# Reshaping a nanobody against the ribonuclease P protein

The nanobody studied here covers a patch of the ribonuclease P protein component from Pirellulaceae formed by the N-terminal segment, a nearby loop and one face of a positively charged helix.

Target sequence, possibly a single domain: MDQRFSKTLRLKTPEQFGTIIRKGRVATDRMLVLNAMSNDLGFSRIGITIPKKAGNAVVRNRWKRLIREAFRTQKDQLPQGFDFVVRPRRGAIAEHAAIRKSLVSVAWRATGQRRGDDAKRKPESKS

Starting nanobody: EVQLVESGGGLVQPGGSLRLSCVGSGRTSSIGSTGWYRQAPGQEPEFLARITRAGFINYADSVKGRFTISRDLAKSTVYLQMDYLKPEDTAVYYCNAILRYADEMAWGQGTQVTVSS

The two are predicted to dock like this:
Amino acid sequence: MDQRFSKTLRLKTPEQFGTIIRKGRVATDRMLVLNAMSNDLGFSRIGITIPKKAGNAVVRNRWKRLIREAFRTQKDQLPQGFDFVVRPRRGAIAEHAAIRKSLVSVAWRATGQRRGDDAKRKPESKS
Amino acid sequence: EVQLVESGGGLVQPGGSLRLSCVGSGRTSSIGSTGWYRQAPGQEPEFLARITRAGFINYADSVKGRFTISRDLAKSTVYLQMDYLKPEDTAVYYCNAILRYADEMAWGQGTQVTVSS
């Protein structure tokens, strides 16, 4: 398997982040700002950026951890086939339940899809 | 902790069929979905099909109607049935698993499919 087959769902390079921020659709609420751009991978990936003004290193690491956990535990509730770049809204305070709810909401709004679009696809009959 | 092994590749004539198998081992209960990809030399990897734990299926437009993903839960195995094969389908085929509670994926080693006269 060559290096292009990553073992992780995280975006890593400044170029990846820049492309998504520049060309992707954006949605925001009280908690998060999310940019989304479609990909051809058949799964979604996440990049997280925490501005220095969100707080000190402890606060910024808490933001990163909670957003990562929200993505990790809710993947089946998010649009598939998109790259997301996510950051805290200015003035927001990191809170576990609010971040989880926000991530799902802004991801669906940013992609321009309705949450039920994947439900139109036929599930595996009799397996 | 999750291992995937592909099999079923080989040489086939244009218009022929193959069925690929992806056998999971280890902590297979942690798999949230399983997908098939292919890569020809010098090309980027191409998504083909994915089946979720709940049984929802997605296909790439390039293979819709020719390829079918399915599974046998008792054997921890996911299949890719490939029909009406063309020389353009020649590639190494990989399966992948996306884990339920991590931001990680597992990849198999790949199986070669060659469509040639």

All structures and binding outcomes here come from computer models, not measurements. Numbering is sequential along each chain and follows no antibody scheme.

At the outset, the nanobody's framework residues Tyr37 and Phe47 rest on the target loop around Leu41, while Pro45, Tyr94 and Trp107 meet the target's Met1 or Phe5. CDR3 runs between target residues Lys7 to Arg10 and the helix bearing Arg72 and Lys75. Each mutant is built on the current lead and compared with it, beginning with this design.

## Mutant 1: A102T

Ala102 in CDR3 hydrogen-bonds through its backbone to target Lys75. Threonine is predicted to be tolerated, with no gain, so the lead stays. The bond survives, probably because it needs no particular side chain. Elsewhere, the binder gains contacts with target Asp76 and Arg115 but loses the salt bridge from its Glu44 to target Arg4.

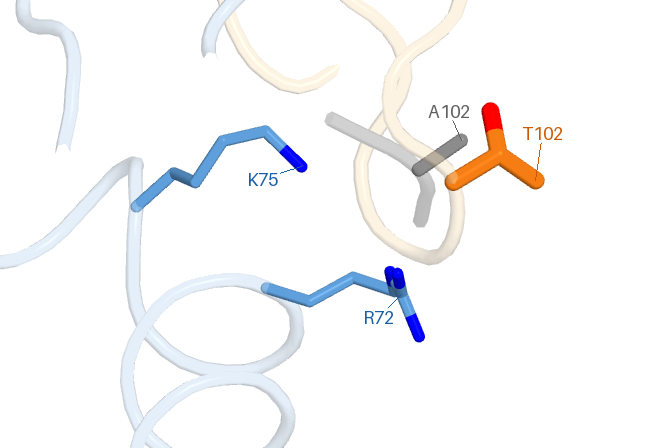
A102T beside target Arg72 and Lys75, with the old side chain gray, the new one orange and target residues blue. Here and below, any dashes link polar atoms that lie close in one sampled model; the text goes by what most predictions agree on, which may be fewer bonds.

## Mutant 2: G55V

Gly55 in CDR2 has no lasting contact with the target. The calculation is indifferent to valine, and the change is not kept. Valine finds no partner either, suggesting that this position lies outside the interface.

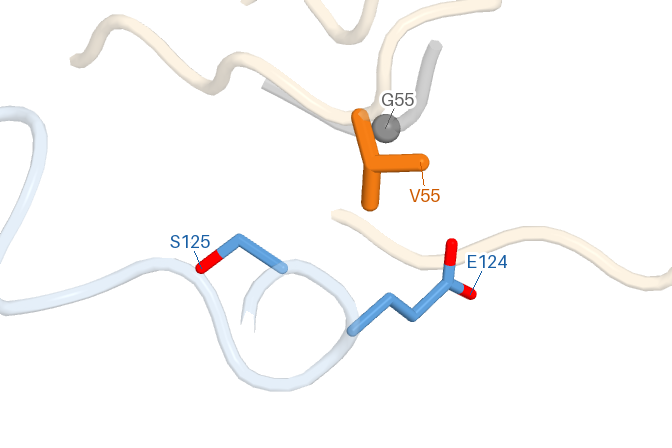
G55V with target Glu124 and Ser125, the old binder overlaid on the new pose.

## Mutant 3: G32A, F56N and A102S

Gly32 in CDR1 makes no stable contact, Phe56 in CDR2 grazes target Arg121, and Ala102 has its backbone bond to target Lys75. The trio comes out level in the prediction and is set aside. Ala32 brushes target Lys75 and Asp76, Asn56 has no regular partner, and Ser102 keeps the bond. A neutral total can hide opposing effects.

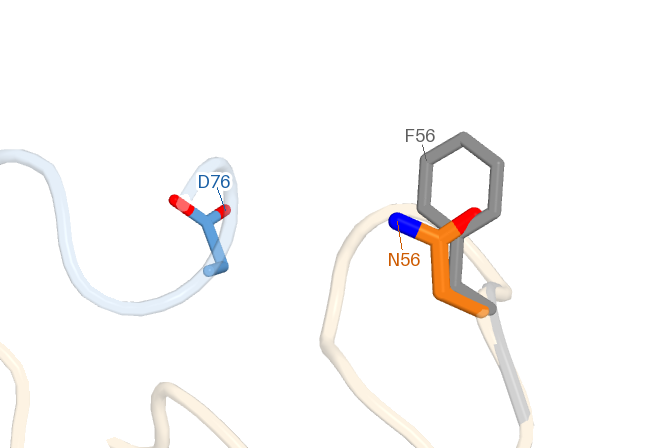
F56N with target Asp76, the old binder overlaid on the new pose.

## Mutant 4: R50D

Arg50 in CDR2 hydrogen-bonds to the backbone of target Gly42. Aspartate is predicted to be severely damaging and is discarded. The model no longer places the binder reliably. Arginine is a long hydrogen-bond donor suited to a backbone carbonyl, and a short, negative side chain probably cannot fill that role.

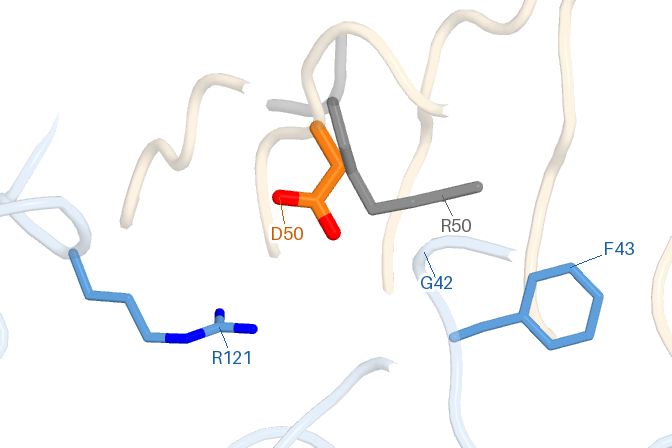
R50D near target Gly42, Phe43 and Arg121.

## Mutant 5: I98W, L99Q and M105Y

In CDR3, Ile98 sits against target Phe43 and Lys75, and Leu99 bonds to Lys75 through its backbone. Met105 lies against target Lys7, Leu9 and Phe43, pairing backbones with Lys7. The calculation strongly disfavors this mutant, so the lead stands. No trustworthy pose emerges. The larger aromatic rings may crowd the area around Phe43, though this mutant cannot single out a cause.

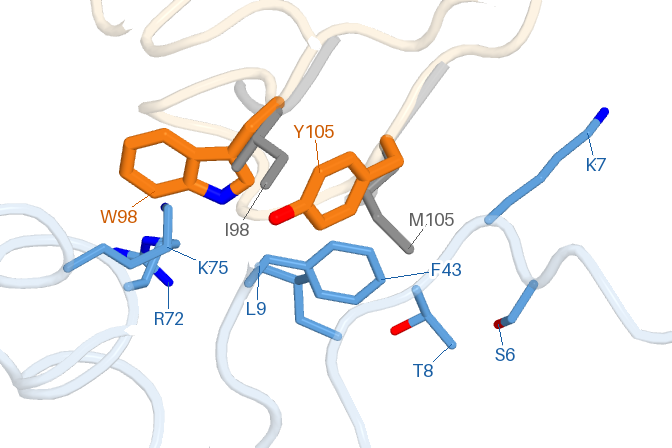
M105Y and I98W overlaid on the earlier pose, with target Lys7, Leu9, Phe43 and Lys75.

## Mutant 6: F56Y

The binder's Phe56 only skims target Arg121. Tyrosine leaves predicted binding about the same and is not adopted. It does settle against target Gln77 and Trp108, a reminder that new contacts need not bring an advantage.

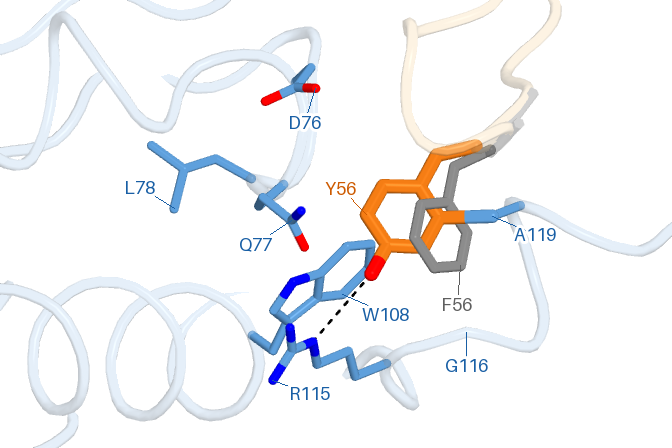
F56Y with target Gln77, Trp108 and Arg115, the old binder overlaid on the new pose.

## Mutant 7: I98W

Here only the binder's Ile98, which touches target Phe43 and Lys75, is replaced. Tryptophan comes out far behind in the prediction and is dropped. The pose is again unreliable, plausibly because the indole ring is too large for the space. This change could account for mutant 5 by itself, leaving L99Q and M105Y unjudged.

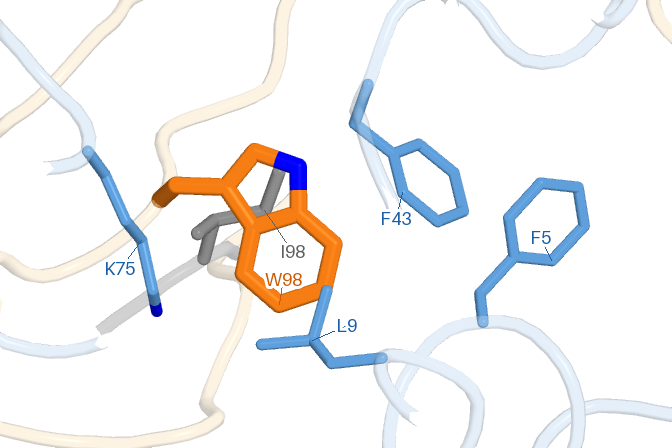
I98W among target Phe5, Leu9, Phe43 and Lys75.

## Mutant 8: F56N

The binder's Phe56, with its glancing touch on target Arg121, now becomes asparagine without other changes. This is predicted to strengthen binding, and the mutant becomes the current lead. Asn56 has no persistent contact, so contacts do not explain the gain. A small polar residue may suit this peripheral site, and its companions in mutant 3 may have masked the benefit.

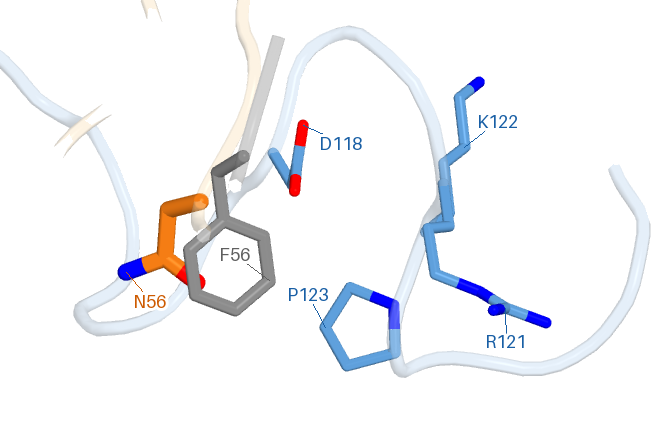
F56N near target Asp118, Arg121, Lys122 and Pro123.

## Mutant 9: A102T

Threonine again replaces Ala102, whose backbone bonds to target Lys75, now with Asn56 present in the binder. This time it is predicted to weaken binding and is rejected. The bond remains, but the binder's Tyr101 loses its contact with target Thr73. The branched side chain may shift the loop, at a cost that depends on the background, since mutant 1 was neutral.

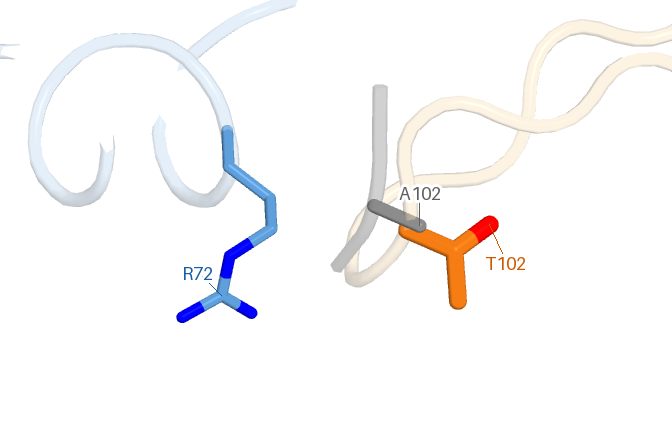
A102T beside target Arg72.

## Mutant 10: L99F, Y101L and D103M

In CDR3, Leu99 makes a backbone bond to target Lys75 and Tyr101 leans on target Thr73. Asp103 forms a salt bridge with target Arg10, touches Arg72, and bonds through its backbone to Thr8 and Leu9. The combination is predicted to be advantageous, and all three changes join the current lead.

Phe99 keeps its bond, while Leu101 touches Thr73 and bonds through its backbone to Arg72. Met103 gives up the salt bridge but retains the backbone bonds, and nestles against target Leu9, Arg10, Arg68, Phe71 and Arg72. Nearby, the binder's Met105 gains target Ser6 and Thr8, while its Ile98 loses Lys75. Methionine suits a pocket of hydrophobic groups and arginine carbon chains, so it is a plausible contributor, but no change is isolated.

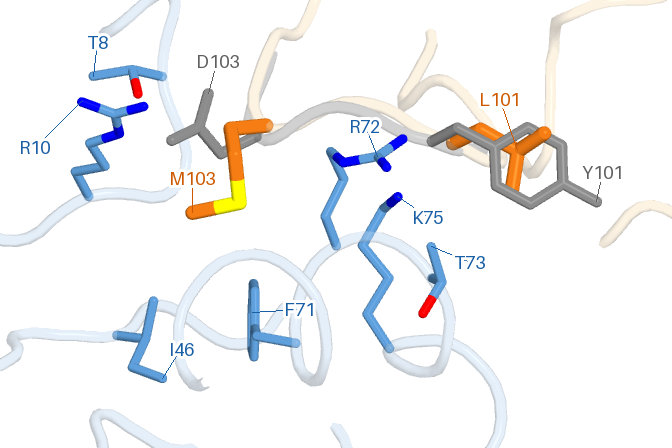
D103M and Y101L with target Thr8, Arg10, Ile46, Phe71, Arg72 and Thr73.

## Mutant 11: N56L

The binder's Asn56 has no regular partner on the target. Leucine is disfavored by the calculation, so asparagine stays. Leucine makes no lasting contact either, and the cause is unclear. Asparagine's predicted edge over both leucine and phenylalanine does fit a preference for a small polar group.

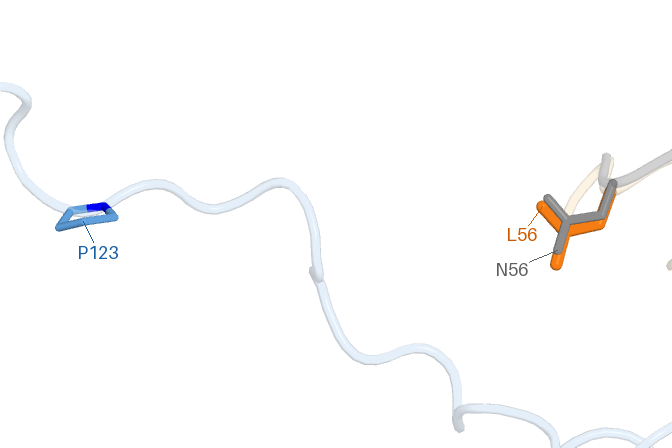
N56L near target Pro123.

## Mutant 12: L101Y, E104W and M105W

In the binder, Leu101 engages target Arg72 and Thr73, and Glu104 brushes target Lys7 and Thr8. Met105 lies along target Ser6 to Leu9 and against Phe43. These changes are predicted to weaken binding greatly and are not kept.

The binder adopts another pose, with Tyr101 unengaged, Trp104 grazing target Arg25, and Trp105 against target Phe82 and Thr111. Earlier leads accommodated Tyr101, so the tryptophans are the likelier cause, perhaps being too bulky to lie along the N-terminal segment.

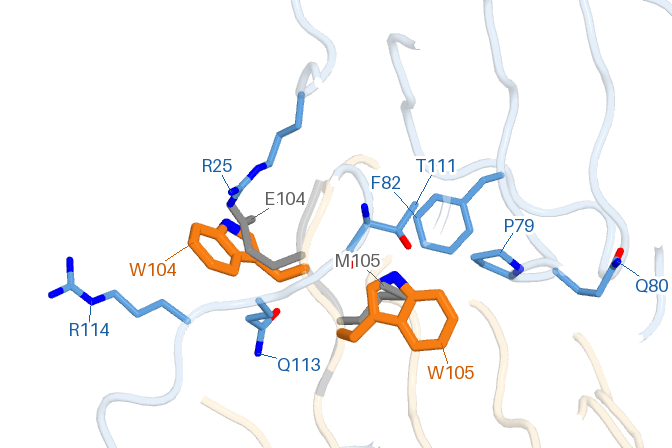
M105W and E104W with target Arg25, Phe82 and Thr111, the old binder overlaid on the new pose.

## Mutant 13: L101Q

The binder's Leu101 touches target Thr73 and bonds through its backbone to target Arg72. Glutamine is predicted to be tolerated but no better, so leucine remains. Both interactions persist, suggesting that this position does not need a hydrophobic side chain.

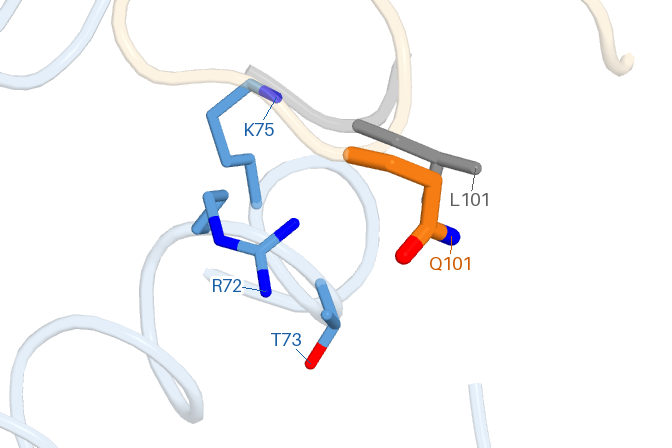
L101Q beside target Arg72, Thr73 and Lys75.

## Mutant 14: F99D

The binder's Phe99 reaches target Lys75 through its backbone alone. With aspartate the prediction is essentially unchanged, and so is the lead. The bond holds, although the binder's Gln39 loses contact with target Phe5. The side chain probably faces solvent, making L99F an unlikely source of mutant 10's gain.

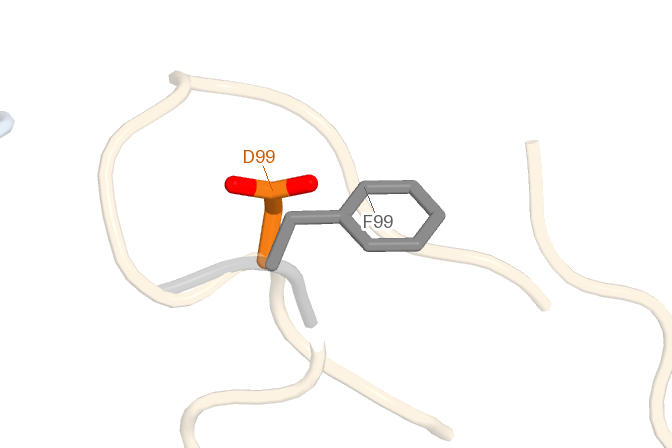
F99D, with no target residue near enough to be shown.

## Mutant 15: G55R, Y59S and F99S

Gly55 and Tyr59 in CDR2 have no stable target contacts, and Phe99 has its backbone bond to target Lys75. The mutant comes out behind in the prediction and is set aside. Arg55 and Ser59 find no partners, and Ser99 keeps the bond. The binder's Gln39 loses target Phe5, but that also happened in neutral mutant 14, so the contacts leave this decline unexplained.

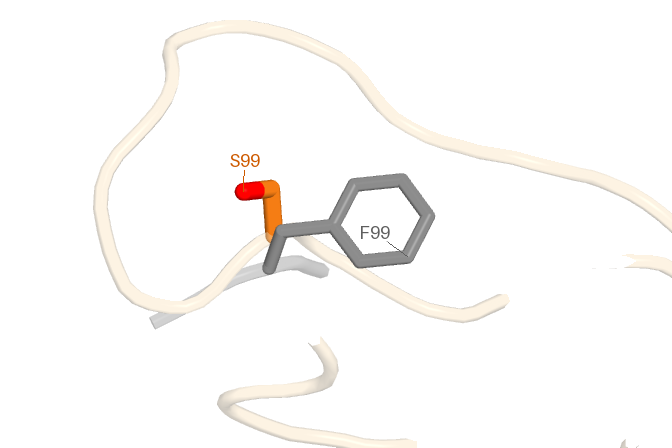
F99S, with no target residue within drawing range.

## Mutant 16: G32I, R50K and G55A

The binder's Gly32 and Gly55 lack lasting contacts, while its Arg50 bonds to the backbone of target Gly42. The calculation rates this mutant about even with the current lead, which stays. Lys50 preserves the bond, consistent with a need for a long donor, and Ala55 remains unengaged. Ile32 and Ile98 gain contact with target Lys75, while Met105 loses target Ser6.

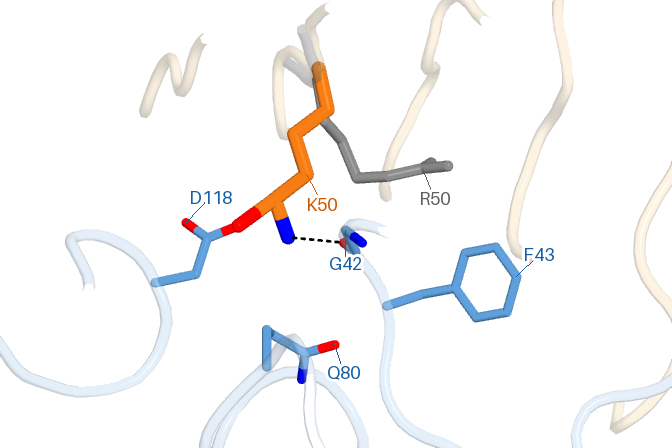
R50K with target Gly42, Phe43, Gln80 and Asp118.

## The resulting design

The best design overall is mutant 10, carrying F56N, L99F, Y101L and D103M. It is predicted to bind far better than the starting nanobody, with a confidently modeled interface.

Final sequence: EVQLVESGGGLVQPGGSLRLSCVGSGRTSSIGSTGWYRQAPGQEPEFLARITRAGNINYADSVKGRFTISRDLAKSTVYLQMDYLKPEDTAVYYCNAIFRLAMEMAWGQGTQVTVSS

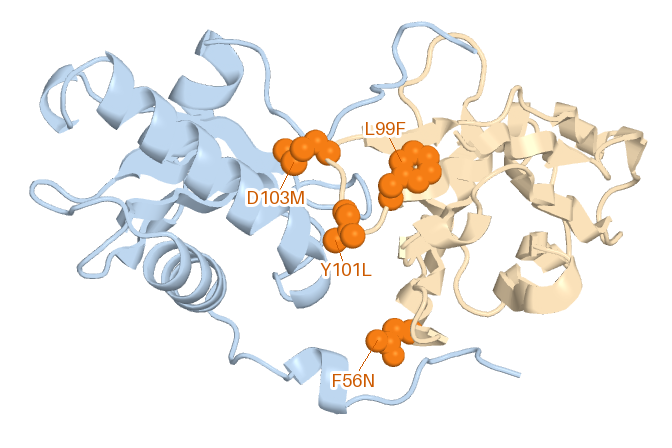
The final complex, with the target pale blue, the binder pale orange and the changed side chains as orange spheres.

## What this target wants from a binder

The predictions favor a CDR3 whose backbone hydrogen-bonds to target Lys7 to Leu9 on one side and to Arg72 and Lys75 on the other. Beside it, the binder's Tyr37, Gln39, Pro45, Phe47, Tyr94 and Trp107 cover target Met1, Phe5 and Leu41 to Phe43, although this framework is never varied.

The favored design puts medium-sized hydrophobic side chains at the center: Ile98 and Met105 against target Phe43, and Met103 reaching toward target Phe71, though Met103 is only assessed alongside other changes. Binder position 50 appears to need a long, positive donor for target Gly42, either arginine or lysine. Asparagine is preferred at 56 and alanine is the safer choice at 102, while 99 and 101 accept both polar and hydrophobic residues.

The calculations argue against aspartate at binder position 50, tryptophan at 98 and leucine at 56. They also discourage bulky aromatics at 104 and 105, on evidence from combined changes only.